Designing a minibinder against a DUF3782 domain-containing protein

The target is a DUF3782 domain-containing protein from the TACK group.

Target sequence: MELRADFTKLSEEQKRLREDFNKMLQELTDLRRGYRRLETRIQSLHGAMLAGFGELSKFAGITFEEFSRKFLENYLKAQGVLPKNRYLTKYKIDSEEIDIFCDNPAIVGEVTAYAQSAEEVDKLLKKVELVRGMLTSEPRKYLIVLTAPKEVARSLERLSEENQIELVIGKIV

Starting binder: SEFEEKNFKLTKAWLDELEDIVKDNPKLLKEAQALIKKYDDVRKNSKKFTSKELIDFFKDLKLSMFSVLAKV

Folding the sequences together gives this model.
Amino acid sequence: MELRADFTKLSEEQKRLREDFNKMLQELTDLRRGYRRLETRIQSLHGAMLAGFGELSKFAGITFEEFSRKFLENYLKAQGVLPKNRYLTKYKIDSEEIDIFCDNPAIVGEVTAYAQSAEEVDKLLKKVELVRGMLTSEPRKYLIVLTAPKEVARSLERLSEENQIELVIGKIV
Amino acid sequence: SEFEEKNFKLTKAWLDELEDIVKDNPKLLKEAQALIKKYDDVRKNSKKFTSKELIDFFKDLKLSMFSVLAKV
């Protein structure tokens, strides 16, 4: 009699724990979904502001490349990735130019006004290899594109994710 | 001008979106609201600025918004 009552109590506690665990998993799923929606809003806002600058650039007295370098520099300083006394510069090596460069912390980036193909990812990766000997770590890689056709943007997104490249696209046409 | 008015409208939309994105972070919300106040002051007094000054303002405000957004 007493053993049967204890077993029933244990079974009810196990059921309650199972229900609590399932509720926690659902709450975690909802939070993850909310976070992904926030990321999408942030990326859309980045793109919209970058595209708006593309229209402004001929009146602002700086190029889209110069603005993009300053944008990324301020962004990385705000994230704590780039110290206040470090800067992003254009860097020339051999016959190539790297649009966005810092050796320590290691940062390499490219800026394109119009991406005609997903080869822009390969171009960035080749430039990374040109400067690898100067770097103490795997660089943070950035690809900033003002305008891309829809099919190209899709390929850029996939290839950038596969290669740990932070991609910013202003306008998808 | 029509170009300047277009930029004011777009910038306001971006500031409102930024404010909503950071609304649950009191420090970042305060930063976004400071940018909104700066925007309001310039828009109210836009006739006192040259076209170049307004263009530079739009550029600088975008950089400030990017900086706030980076802290999210």
């Amino acid at each position: 009699m007493e053993l049967r009552a204890d077993f029933t109590k244990l079974s009810e506690e196990q059921k309650r724990l199972r229900e609590d665990f399932n509720k926690m998993l659902q709450e975690l799923t909802d939070l993850r979904r909310g976070y992904r929606r926030l990321e999408t809003r942030i990326q859309s806002l980045h793109g919209a502001m970058l595209a708006g600058f593309g229209e402004l650039s001929k009146f602002a007295g700086i190029t889209f490349e110069e603005f993009s370098r300053k944008f990324l520099e301020n962004y990385l300083k705000a994230q704590g990735v780039l110290p206040k006394n470090r800067y992003l510069t254009k860097y020339k090596i051999d016959s190539e130019e790297i649009d966005i460069f810092c050796d320590n912390p290691a940062i390499v980036g490219e800026v394109t006004a119009y991406a005609q193909s997903a080869e822009e990812v390969d171009k960035l990766l080749k430039k990374v290899e040109l400067v690898r000997g100067m770097l103490t770590s795997e660089p943070r890689k950035y690809l900033i594109v003002l305008t891309a056709p829809k099919e190209v943007a899709r390929s850029l997104e996939r290839l950038s994710e596969e290669n740990q490249i932070e991609l910013v696209i202003g306008k998808i046409v | 001008s029509e170009f300047e008015e277009k930029n004011f409208k777009l910038t306001k939309a971006w500031l409102d979106e930024l404010e909503d994105i950071v609304k649950d972070n009191p420090k970042l919300l305060k930063e976004a609201q400071a940018l909104i106040k700066k925007y309001d002051d310039v828009r109210k007094n836009s006739k006192k600025f040259t076209s170049k000054e307004l263009i530079d303002f739009f550029k600088d405000l975008k950089l400030s918004m990017f900086s706030v957004l980076a802290k999210v």

Every structure and binding effect described here is a computational prediction, not a measurement.

The starting binder, our first baseline, has no reliable pose on the target, so its Lys59, in helix 3, has no known partners. Would K59M disrupt binding? No, predicted binding looks undisturbed. Met59 settles against the target's Phe53, Leu56, Ala60 and Ile62, a natural setting for a greasy side chain, but this brings no clear gain and the baseline stays.

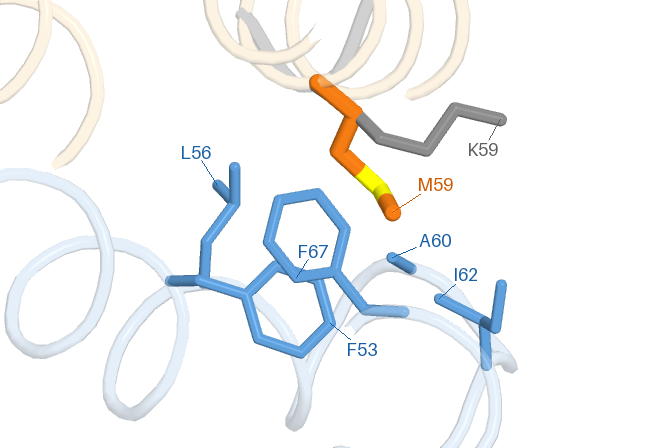
K59M beside the target's Phe53, Leu56, Ala60, Ile62 and Phe67, with the old side chain gray, the new one orange and target residues blue. The close-ups each come from a single predicted structure, whose polar contacts are dashed; the discussion ignores those that don't recur across predictions.

Ile21, in the binder's helix 1, likewise has no assignable contacts. What does I21Y do to the strength of the complex? It is predicted to weaken it. The variant also lacks a trustworthy pose, so contacts cannot explain the loss.

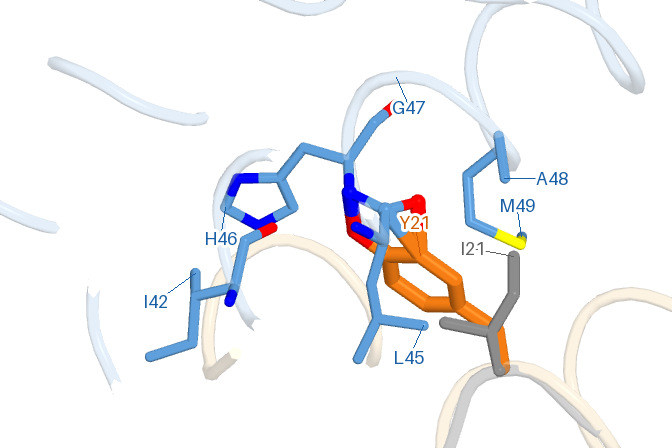
I21Y near the target's Ile42, Leu45, His46 and Met49, with the old binder laid onto the new pose.

Can S51K, at an equally unplaced serine in the binder's helix 3, be regarded as beneficial? No, it is predicted to be inconsequential. The long, positive side chain leaves the pose as uncertain as before, and Ser51 stays.

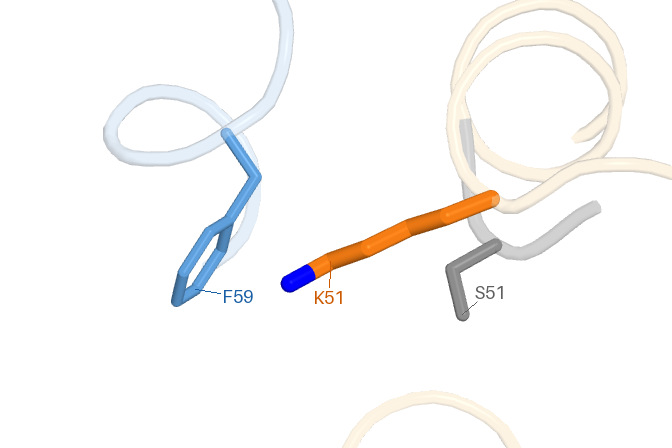
S51K with the target's Phe59.

The binder's Phe66, further along helix 3, has no defined partners either. Does F66Q leave binding intact? Yes, and it greatly improves predicted binding. The binder now takes a definite pose, with Gln66 hydrogen-bonding to the target's His46 and resting against Phe71 and Tyr75. An amide probably suits this site because it offers a polar partner that a phenyl ring cannot. This variant becomes the baseline.

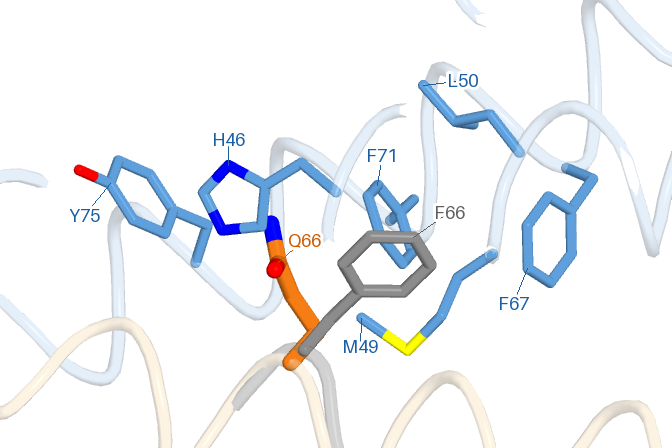
F66Q among the target's His46, Met49, Phe67, Phe71 and Tyr75.

In this new baseline, the binder's Asp60, in helix 3, makes no lasting contact with the target. Would D60Q give a stronger or weaker binder? Much weaker, by prediction, and the pose becomes unreliable. No direct contact accounts for this, though the negative charge might matter to the binder's own fold.

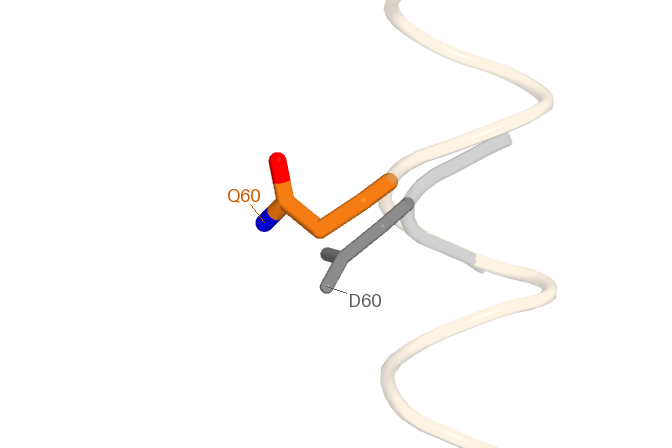
D60Q, with no target residue close enough to be drawn.

Ala70, near the end of the binder's helix 3, lies against the target's Tyr75. How does the A70G variant fare against the baseline? It is predicted to fare far better. Gly70 forms a backbone-to-backbone hydrogen bond with the target's Gln79. The binder's Leu63 gains a backbone hydrogen bond to the target's Asn74, and Gln66 gains a hydrogen bond to the backbone of the target's Phe71. The binder's Leu69 trades the target's Ile42 and His46 for Tyr75. Removing the methyl group seems to let the helix sit closer. The baseline now carries F66Q and A70G.

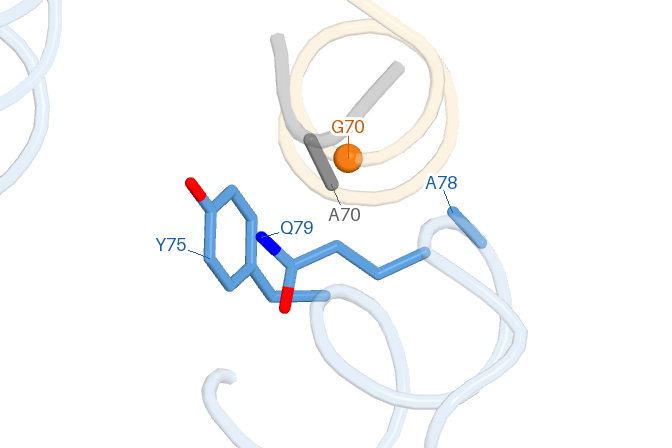
A70G beside the target's Tyr75, Ala78 and Gln79.

The binder's Trp14, in helix 1, covers the target's Leu45, Ala48 and Met49. Would W14Y disrupt binding? Yes, predicted binding is badly disrupted, and no dependable pose remains. Tyrosine is still aromatic, but its smaller ring and polar hydroxyl probably cover this nonpolar patch less well.

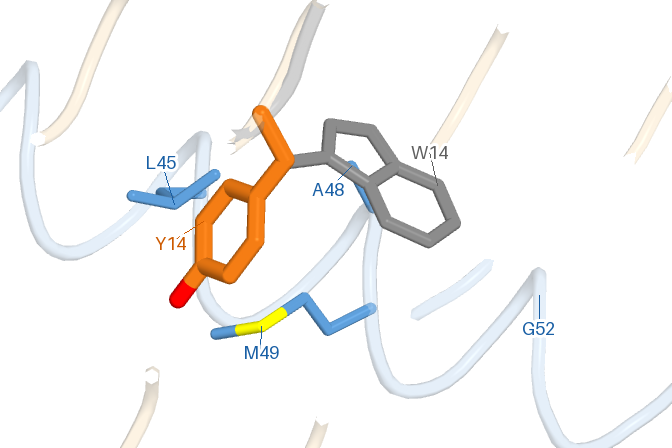
W14Y near the target's Leu45, Ala48, Met49 and Gly52, with the variant laid onto the earlier design's pose.

Asn7, in the binder's helix 1, only grazes the target's Leu56. What does N7R do to the strength of the complex? It weakens it sharply in the prediction, and the binder can no longer be placed reliably. So faint a contact explains little, although a long, charged arginine may be awkward beside a hydrophobic surface.

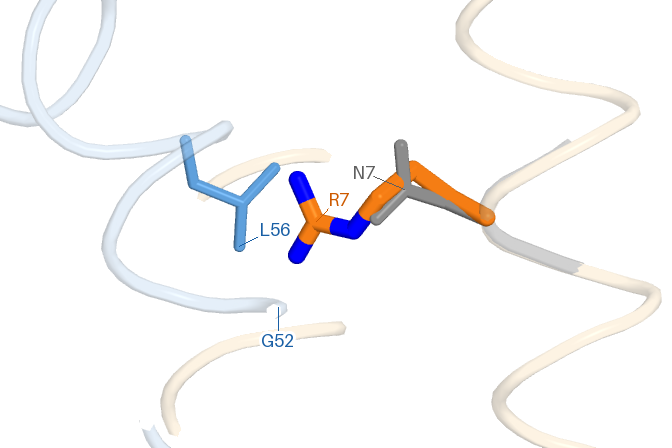
N7R near the target's Gly52 and Leu56, with the variant laid onto the earlier design's pose.

The binder's Ser67, in helix 3, hydrogen-bonds to the target's Asn74. Can S67T be regarded as beneficial? No, its predicted effect is negligible. Thr67 keeps the bond, while the binder's Leu69 picks up the target's Ile42 and its Lys71 leaves the target's Ala78. Either small hydroxyl side chain seems adequate, and serine stays.

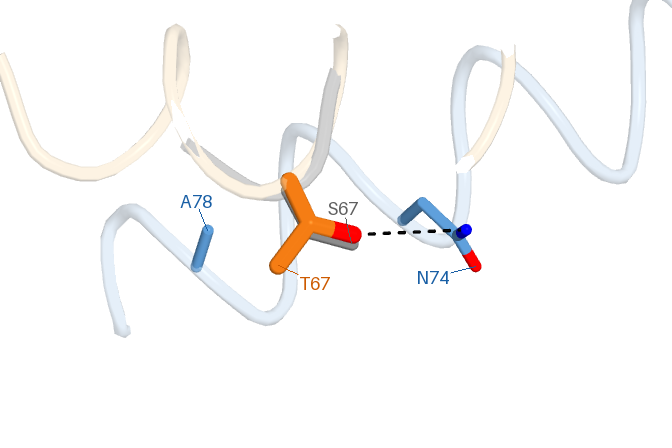
S67T with the target's Asn74 and Ala78.

The binder's Lys62, in helix 3, stretches across the target's Met49, Gly52, Phe53 and Phe67. Does K62N leave binding intact? No, it severely impairs predicted binding. Asn62 hydrogen-bonds to the backbone of Met49 and still touches Phe67, but misses Gly52 and Phe53. Helix 1 gains some packing, while the binder's Phe58, Lys59 and Leu63 lose contacts with the target's Leu56, Ile62 and Asn74, respectively. Lysine's long carbon chain probably fills space that a short amide cannot, even with a new hydrogen bond.

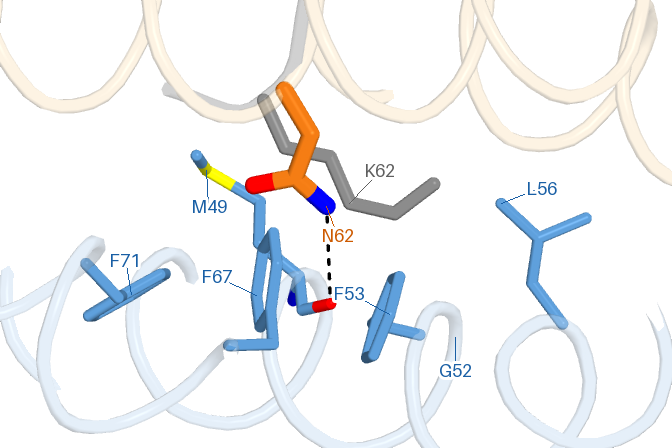
K62N among the target's Met49, Gly52, Phe53 and Phe67.

In the current baseline, the binder's Lys59 rests on the target's Phe53, Ile62 and Phe67. Would K59F give a stronger or weaker binder? A far weaker one is predicted. Phe59 touches the same residues, but the binder's Lys62 loses the target's Phe53, and Gln66 loses its bond to the backbone of the target's Phe71. Since methionine was tolerated here in the starting design, a bulky, rigid ring nudging the helix is a likelier cause than the missing charge.

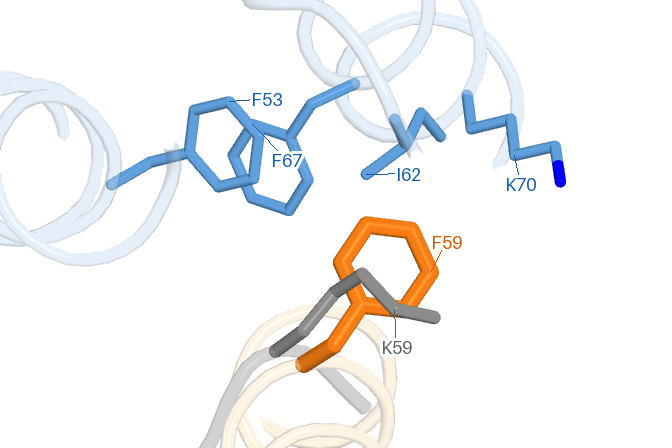
K59F beside the target's Phe53, Ile62, Phe67 and Lys70.

The binder's Gln66 sits against the target's His46, Phe71 and Tyr75, hydrogen-bonding to His46 and the Phe71 backbone. How does the Q66M variant fare against the baseline? It fares worse in the prediction. Met66 keeps the packing but makes neither hydrogen bond, and small packing shifts elsewhere do not compensate. With both phenylalanine and methionine falling short of glutamine, the amide appears to be what this site rewards.

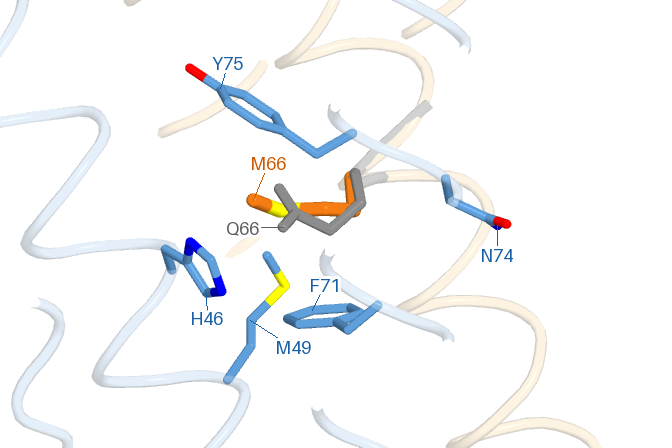
Q66M among the target's His46, Phe71, Asn74 and Tyr75.

Glu17, in the binder's helix 1, forms a salt bridge with the target's Arg41. Would E17L disrupt binding? Yes, the predicted disruption is large, and the pose is no longer credible. Leucine cannot pair with arginine, which suggests that the salt bridge helps hold helix 1 in position.

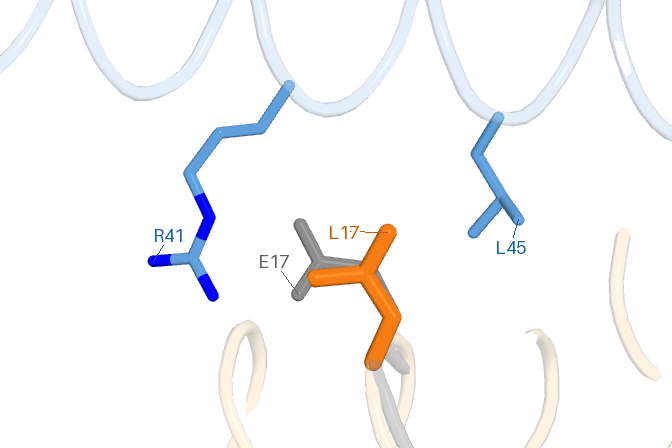
E17L near the target's Arg41 and Leu45, with the variant laid onto the earlier design's pose.

Phe3, at the start of the binder's helix 1, leans on the target's Leu56 and Phe59. What does F3E do to the strength of the complex? It is predicted to weaken it greatly. Glu3 finds no stable partner, although the binder's distant Leu69 gains the target's Ile42. A carboxylate is probably a poor replacement for a ring on this hydrophobic patch.

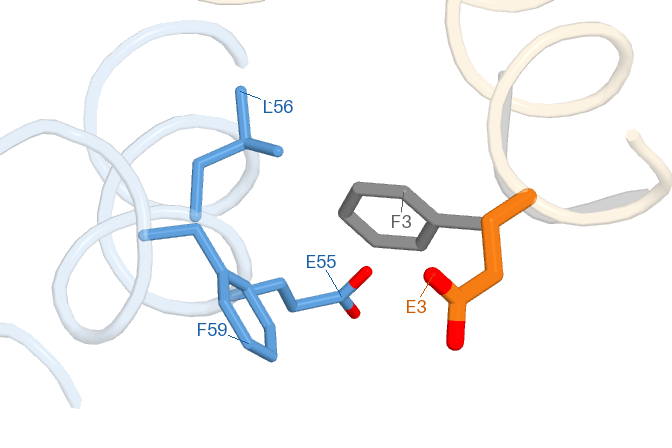
F3E with the target's Glu55, Leu56 and Phe59.

The binder's Leu18, in helix 1, just brushes the target's Leu45. Can L18I be regarded as beneficial? No, it makes little predicted difference. Ile18 touches Leu45 just as lightly, and the binder's Glu17 now packs there too. This marginal position seems indifferent to the change in branching, so leucine stays.

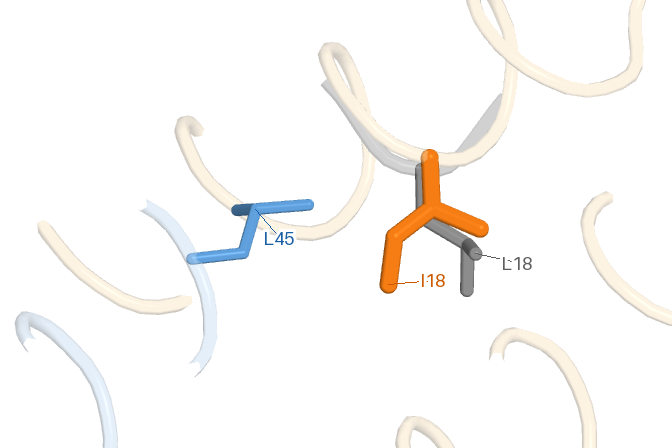
L18I with the target's Leu45.

Does F3N, at the binder phenylalanine that rests on the target's Leu56 and Phe59, leave binding intact? No, it impairs predicted binding, though less than F3E. Asn3 holds no steady contact, and the binder's Phe58 also loses the target's Leu56. Both polar replacements give up the ring's packing, and glutamate may cost more because its charge lies near the target's Glu55.

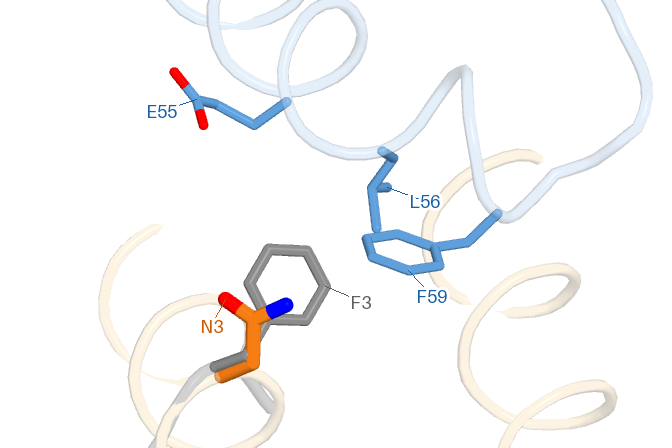
F3N with the target's Glu55, Leu56 and Phe59.

The best design is the starting binder with F66Q and A70G. It has a confidently modelled interface and is predicted to bind far better than the start.

Final binder: SEFEEKNFKLTKAWLDELEDIVKDNPKLLKEAQALIKKYDDVRKNSKKFTSKELIDFFKDLKLSMQSVLGKV

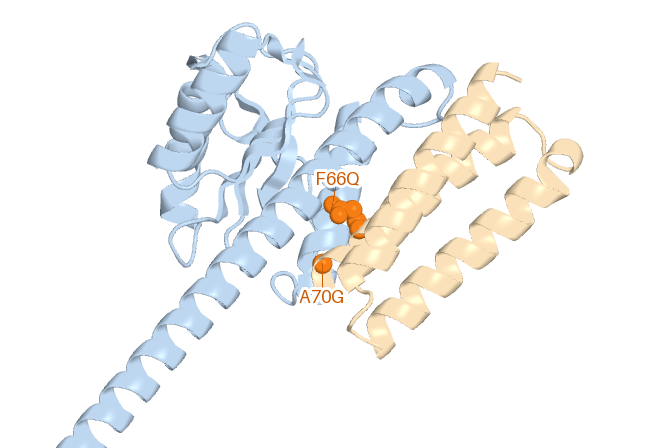
The whole final complex, with the target pale blue, the binder pale orange and side chains that differ from the start as orange spheres.

The predictions favor a binder that lays helices 1 and 3 along the target's largely hydrophobic surface, with a few well-placed polar anchors. On helix 1, they favor an aromatic ring at position 3 for the target's Leu56 and Phe59, tryptophan at 14 for Leu45, Ala48 and Met49, and an acid at 17 for Arg41. The binder's Asp20 also pairs with that arginine in the model, though it was never varied.

On helix 3, they favor long, flexible side chains at 59 and 62 over the target's Phe53 and Phe67. Glutamine at 66 supplies hydrogen bonds to the target's His46 and the Phe71 backbone, a small hydroxyl at 67 meets Asn74, and glycine at 70 allows a backbone bond with Gln79.

The predictions disfavor polar residues at binder position 3, a smaller ring at 14, a rigid ring at 59, a short side chain at 62, and nonpolar replacements at 17 or 66. They also argue against arginine at 7, tyrosine at 21 and glutamine at 60, for reasons the contacts leave unclear.